User: Here are a bacterial putative WhiE II homolog and a 65-residue minibinder designed against it.

Target: MTTETPRIIHVDDAPPNRKRGGDLRAMLTPPAVGATSGFMGVAIIEPGDRIGEHYHPYSEEFVFVVAGELEVDLDGVTRPLRPDQGLMIPIGMRHRFRNVGSTEARMVFHLGPLAPRPELGHVDTEETGAEAGPPEPAGAAS

Starting binder: MINFTDANYQEFEQAIQWYYEYGDDDEESAEKIWRLLLSQNGLSEEDISFDEFLELLKEAAFRLQ

Co-folded model of the target and the binder:
């Protein structure tokens, strides 16, 4: 695989991922654009919704808030996040984002370095069963 | 239509697994992954149709078990 001219990706062309809550649009990824050092996307979070708690065992996560009023839990400690603010979340730190405002929130996220394989890139840490409706599926990472 | 060898299949499977891990399990996500994969590889719908891509996605999901 080679790329000769960098491609420009619109967020609407990225696949949605709602598995962890919100709408996570991983856009600038190894398969989409040939990225080697990390990947970048946009999180879109509706009022009252959240990105469930998780951590990244291989990657630092850099975020920049574009719009909306967010709170972030960092190893259980809640901090506000507002537009034009940035945050770097260290490797292994558990984090959760909540939209506490009344309008759509958007934040850019970048993870780097890449995990060795994509399924190793995150570990969900929301309490199992506490958030589920029907019987809980087996404990696989997502 | 593309002829798959073991090496081509493994490269595409890795890319599909990446998007499968970070995308929803529905046709909207599958179509977007398919289009991005075609674009990244300089391929067209004539090389890999969406129906063929869905079969590759099912194969990759089976192997991830």

How does the binder sit?

Model: Every structure and binding verdict here comes from computation, not experiment. In the binder's first helix, W18, Y19 and Y22 cover a patch including target T29, P31, F39 and P118. The following loop, with D24, runs along target P16 to K19, and the second helix lies over target D12 to P16. I call the best design so far the template; each mutant is made from it and compared with it.

User: Take Y to H at position 22 and S to L at 39. Y22 contacts target N17, F39, P118 and H122; S39 hydrogen-bonds to target R7. Favourable or unfavourable?

Model: Neither; predicted binding is about level, so the template stays. H22 retains only target F39, and L39 grazes target R7. Binder E21 gains a backbone hydrogen bond to target K19, which may compensate.

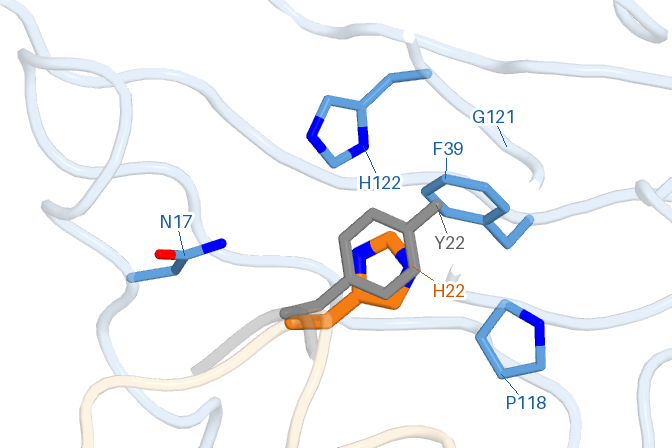
Y to H at position 22 near target F39 and P118, with the old side chain gray, the new orange and the target blue. Dashes in these pictures mark polar contacts in a single prediction; the description keeps to bonds found in a majority of the models.

User: Y to K at position 19 and E to Q at 28. Y19 touches target P15 and P31 and hydrogen-bonds to T29; E28 rests against target P16. Does affinity rise or fall?

Model: Predicted affinity falls, and no reliable pose emerges. Lysine may suit those prolines poorly, though either edit could be responsible.

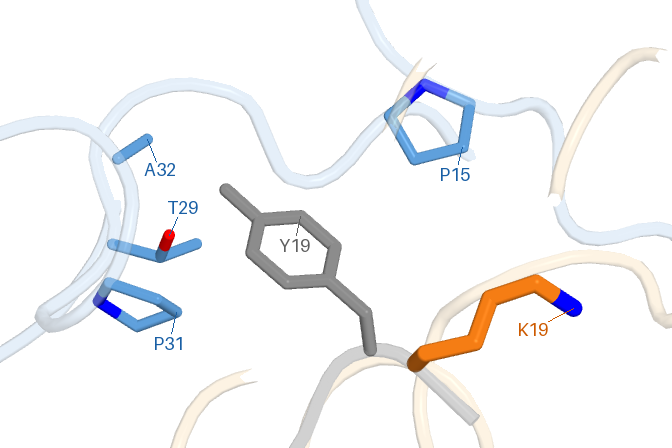
Y to K at position 19, with target P15, T29 and P31.

User: E to N at position 21, I to L at 33, L to V at 36 and S to E at 39. E21 meets target P118, E119 and H122, I33 meets target P15, L36 skims target I9 and A32, and S39 bonds to target R7. Is binding raised, lowered or preserved?

Model: Lowered, in the prediction. The placement is uncertain, so contacts cannot identify a cause.

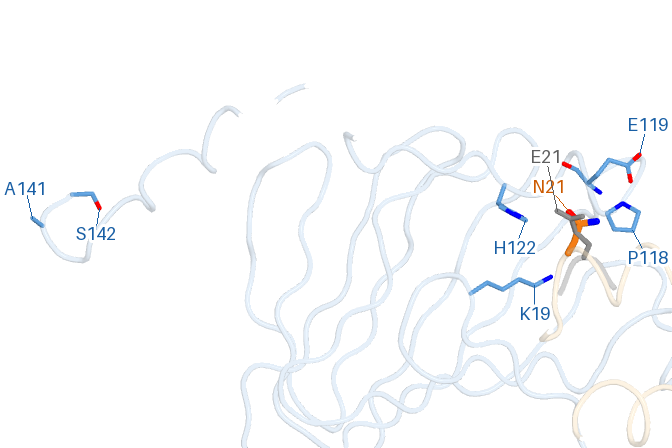
E to N at position 21, with target P118, E119 and H122.

User: W to H at position 18, G to Y at 23, E to V at 28 and S to E at 39. W18 spans target T29 to P31, F39 and P118; the others touch target K19, P16 and R7, respectively. Keep or toss?

Model: Toss; modelled binding worsens, with no settled pose. Losing tryptophan's broad nonpolar face is one plausible cause.

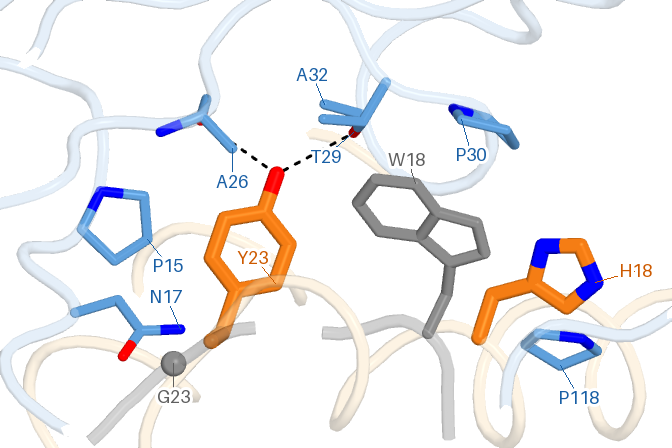
W to H at position 18 and G to Y at 23, with target P15, T29, P30 and P118.

User: D to Q at position 24, E to A at 28, K to F at 32 and S to L at 39. D24 bonds to target P16 and R18, K32 lies along target D12 to P15, and E28 and S39 touch target P16 and R7. Any effect?

Model: Yes, predicted binding weakens, and the pose is unreliable. Removing D24's salt bridge and K32's hydrogen bond to the target D12 backbone could both matter.

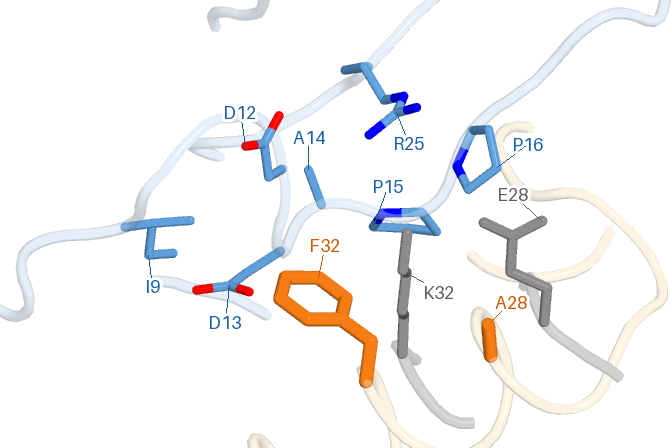
K to F at position 32 and E to A at 28, with target D12 to P16.

User: E to W at position 21, K to R at 32, L to V at 36 and Q to W at 40. E21 borders target P118, K32 bonds to target D12, and L36 and Q40 adjoin target A32. Favourable or unfavourable?

Model: Unfavourable, as computed, with no trustworthy placement. The tryptophans may crowd the interface.

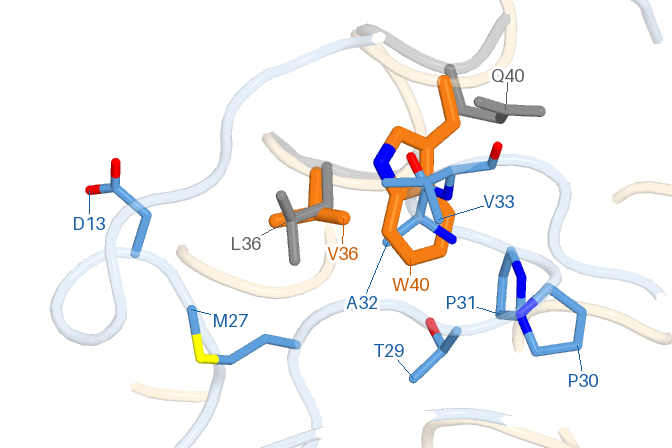
Q to W at position 40 and L to V at 36, overlaid on the template's pose near target P31 and A32.

User: Y to L at position 19 and S to A at 29. Y19 hydrogen-bonds to target T29, and S29 to the backbone of target P16. Is affinity gained or lost?

Model: Predicted affinity is gained, making this the template. L19 only brushes the target, but A29 nestles against target P15 and P16, and binder Q14 reaches target P30 and P31. A methyl group probably suits proline rings, though neither edit is isolated.

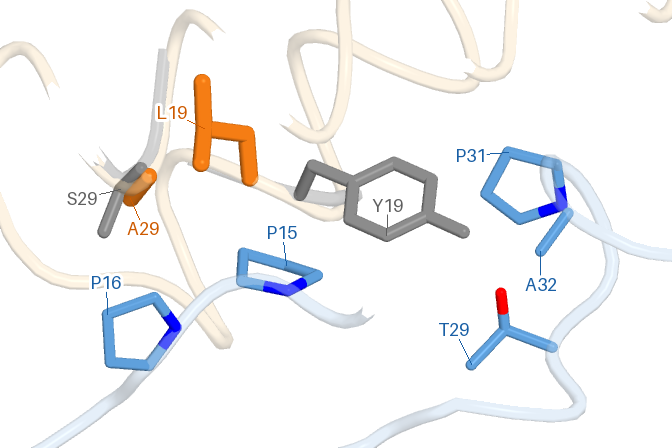
Y to L at position 19 and S to A at 29, with target P15, P16, T29 and P31.

User: A to G at position 15 and Q to A at 40. A15 grazes target P31, and Q40 now hydrogen-bonds to that proline's backbone. Is binding raised, lowered or preserved?

Model: Raised greatly, by prediction, and both edits carry forward. The new residues make little contact, but binder L36 now meets target I9 and binder L37 meets target P31. Smaller side chains may let the helices settle closer.

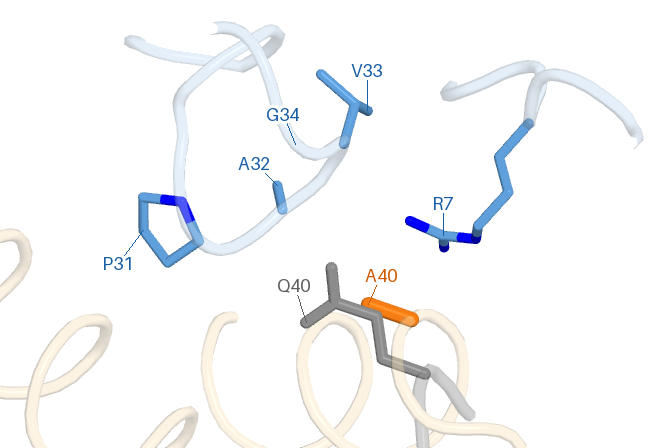
Q to A at position 40, with target R7, P31 and A32.

User: N to S at position 8, Q to R at 14, D to P at 24 and E to K at 28. N8 has no steady contact, Q14 touches target P31, D24 grips target P16 to R18, and E28 touches target P16. Keep or toss?

Model: Toss; predicted binding worsens sharply, without a dependable pose. Proline lacks both a backbone NH and aspartate's charge, and lysine may repel target R18.

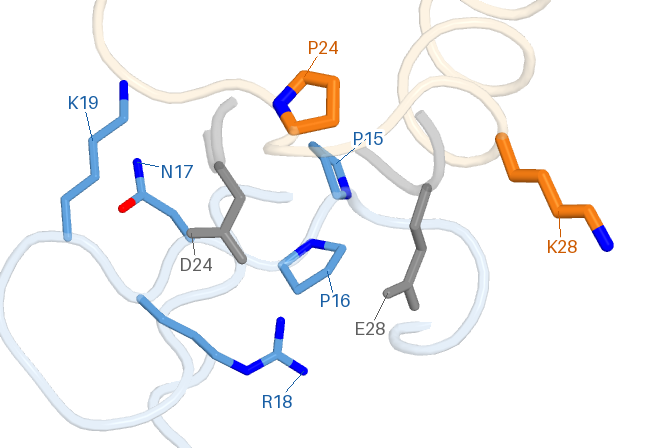
D to P at position 24 and E to K at 28, with target P15 to K19.

User: L to Y at position 19 and E to A at 21. L19 skims target P15; E21 lies against target P118 and E119. Does this do anything?

Model: Yes, it weakens modelled binding. Y19 reaches target P15, A26, T29 and P31, and A21 keeps glutamate's neighbours. However, binder Y20 and D24 lose backbone hydrogen bonds to target K19 and P16, which may outweigh the gains.

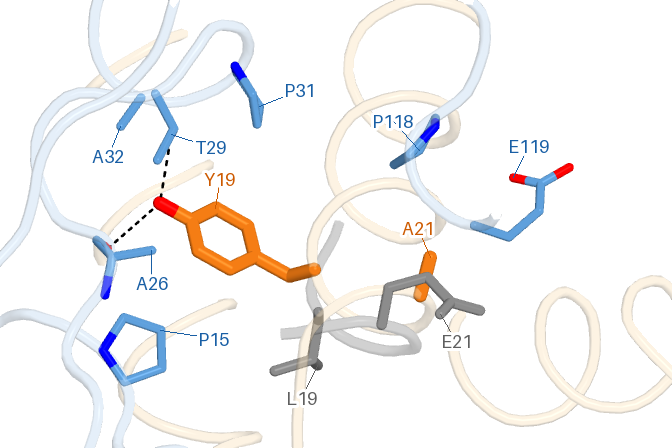
L to Y at position 19 and E to A at 21, with target T29, P31, P118 and E119.

User: E to R at position 28, which touches target P16, and A to I at 40, which grazes target R7, P31 and A32. Favourable or unfavourable?

Model: Strongly unfavourable in the prediction, leaving the pose unresolved. Arginine may repel target R18, or isoleucine may be too bulky.

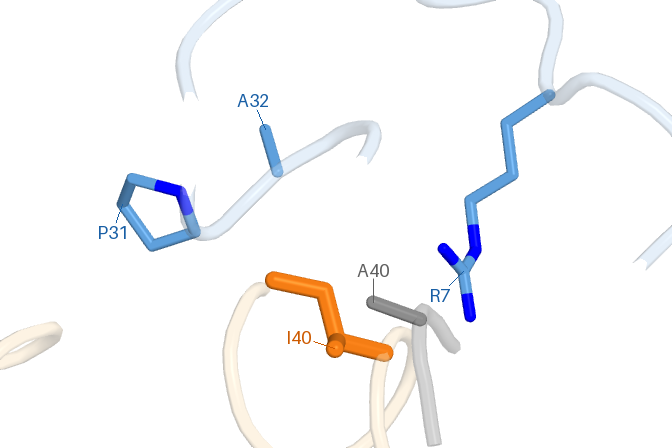
A to I at position 40, with target R7, P31 and A32.

User: Y to K at position 20, G to A at 23 and A to G at 61. Y20 and G23 make backbone hydrogen bonds to target K19; A61 has no lasting contact. Is affinity gained or lost?

Model: Gained, as modelled, so this becomes the template. K20 hardly engages, while A23 keeps its bond and adds contact with target P15. Binder L19 reaches target T29 and P31, and binder D25 forms a salt bridge with target K19. The added methyl plausibly helps, though the credit cannot be divided.

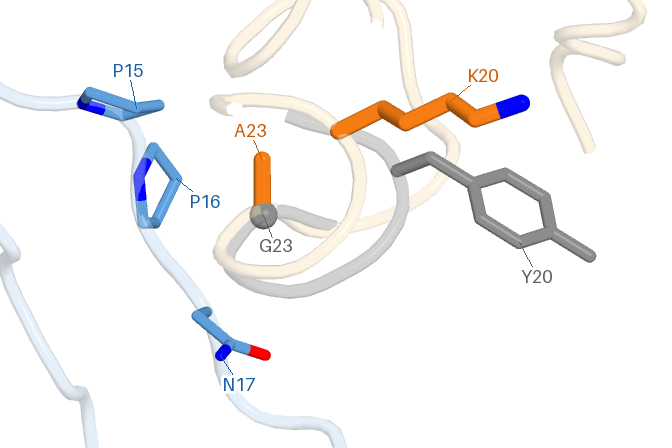
G to A at position 23 and Y to K at 20, with target P15, P16 and N17.

User: M to L at position 1 and A to F at 60, neither in steady contact with the target. Is binding raised, lowered or preserved?

Model: Predicted binding is preserved, and the template stands. Both new residues remain off the interface, which probably explains it.

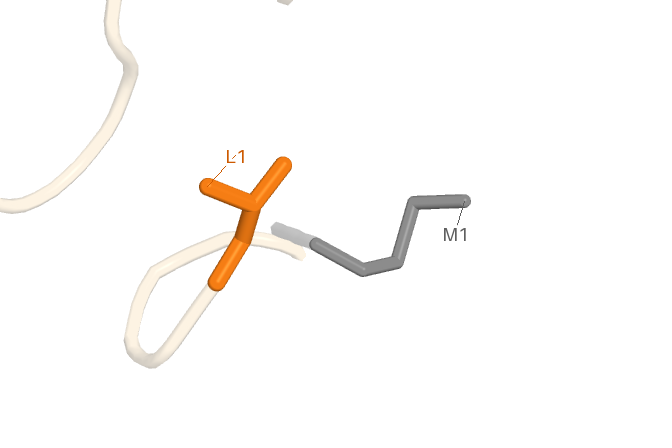
M to L at position 1, with the old binder overlaid on the new pose and no target residue close enough to draw.

User: A to D at position 23, D to R at 24, D to E at 25 and K to G at 32. The old loop residues engage target P15 to K19, and K32 follows target D12 to P15. Keep or toss?

Model: Toss; computed binding is far worse, with no credible pose. R24 would put like charge beside target R18, and G32 has no side chain to lay along the target.

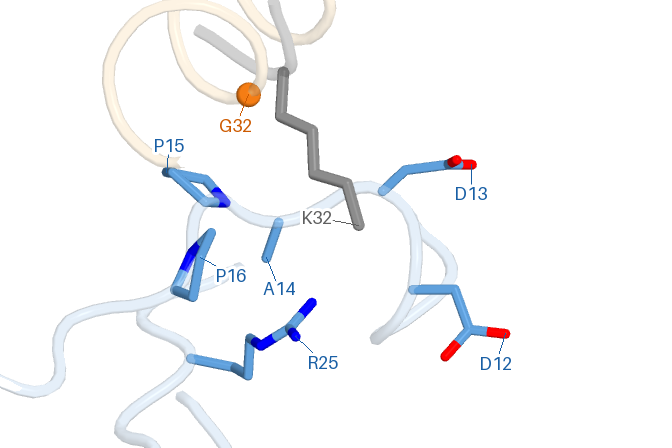
K to G at position 32, with target D12 to P16 and R25.

User: G to F at position 15, Y to L at 22, A to S at 23 and L to V at 36. G15 skims target P31, Y22 touches target F39 and P118, A23 touches target P15, and L36 brushes target I9 and A32. Any effect?

Model: Yes, predicted binding weakens greatly. F15 presses on target P31, L22 trades target P118 for A26 and T29, S23 keeps alanine's contacts, and V36 meets target A32. Binder W18 and L19 both lose target T29, suggesting the first helix is displaced.

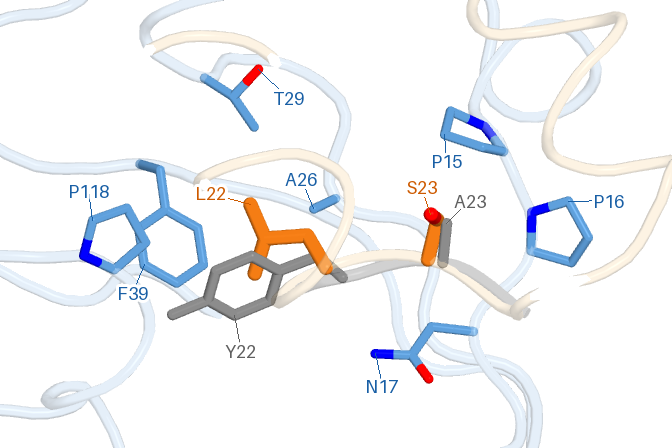
Y to L at position 22 and A to S at 23, with target P15, T29, F39 and P118.

User: L to V at position 19, D to G at 24 and L to R at 36. L19 meets target T29 and P31, D24 holds target P16 to R18, and L36 lightly touches target I9 and A32. Favourable or unfavourable?

Model: Predicted to be very unfavourable, with placement uncertain. Glycine cannot form the salt bridge, and arginine may fit poorly among nonpolar neighbours.

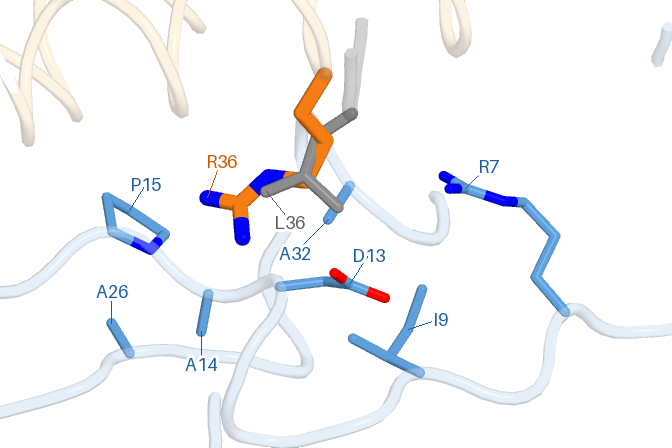
L to R at position 36, with target I9, P15 and A32.

User: A to R at position 23, which contacts target P15 and K19, and E to R at 28, beside target P16. Is affinity gained or lost?

Model: Much predicted affinity is lost, and no pose is convincing. Added positive charge near target R18 and K19 is a likely cause.

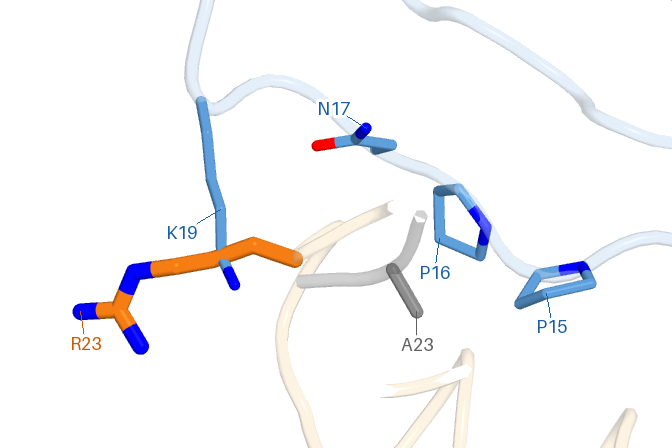
A to R at position 23, overlaid on the template's pose near target P15 and K19.

User: N to Q at position 8, L to Y at 19, E to A at 21 and A to F at 60. L19 touches target T29 and P31, E21 adjoins target P118 and E119, and the others lack steady contacts. Is binding raised, lowered or preserved?

Model: Raised, as computed, giving a new template. Y19 covers target P15 and P31 and hydrogen-bonds to T29. A21 retains target P118 without the like charge beside E119, while Q8 and F60 stay clear. The edits at 19 and 21 lowered predicted binding earlier, so context seems to matter: here binder D24 keeps its backbone bond to target P16.

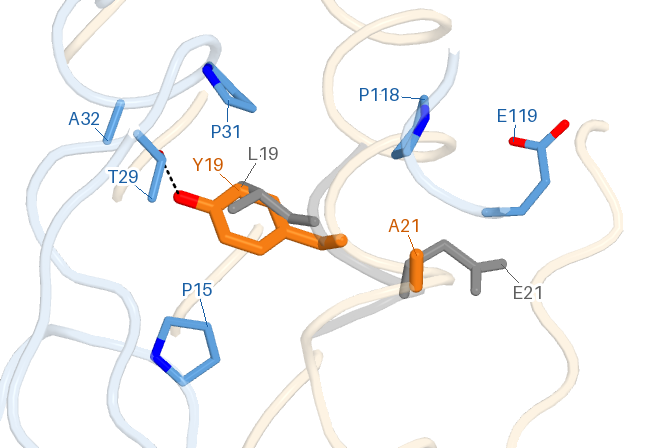
L to Y at position 19 and E to A at 21, with target P15, T29, P31 and P118.

User: E to Q at position 11, Y to H at 19, D to N at 24 and L to K at 37. E11 has no steady contact, Y19 bonds to target T29, D24 pairs with target R18, and L37 grazes target P31. Keep or toss?

Model: Toss; modelled binding drops steeply. H19 only brushes target K19, and Q11 and K37 make no lasting contact. N24 keeps the hydrogen bonds to the target backbone but loses the salt bridge. That loss and the uncovered prolines probably both contribute.

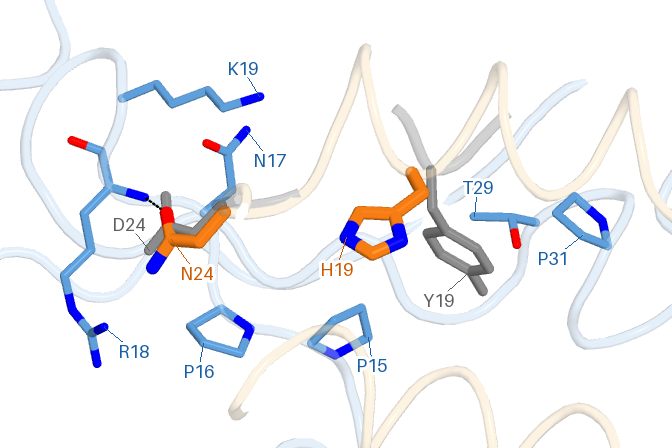
D to N at position 24 and Y to H at 19, with target P15, R18, T29 and P31.

User: Which design is best overall, and what does this target want?

Model: The latest template has a confidently modelled interface and far better predicted binding than the start.

Final binder: MINFTDAQYQEFEQGIQWYKAYADDDEEAAEKIWRLLLSANGLSEEDISFDEFLELLKEFGFRLQ

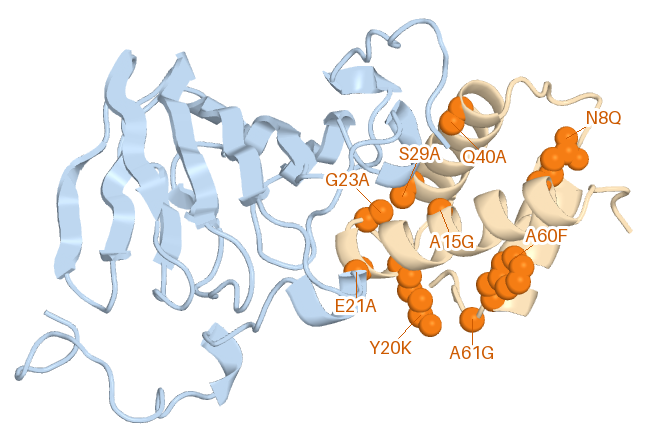
The final complex, with the target pale blue, the binder pale orange and side chains differing from the start as orange spheres.

The predictions favour aromatic binder residues at 18, 19 and 22 over target T29, P30, P31, F39 and P118, although L19 and H22 are tolerated in some backgrounds. They favour acidic D24 and E28 beside target R18, K32 along target D12 to P15, and nonpolar I33 and L36 against target P15 and A32. Small residues seem to suit binder positions 15, 23, 29 and 40, and alanine can serve at 21.

Most of these preferences are inferred from combined edits. With that caveat, the predictions argue against replacing D24, adding positive charge at binder positions 23, 24 or 28, and putting bulk at 15 or 40.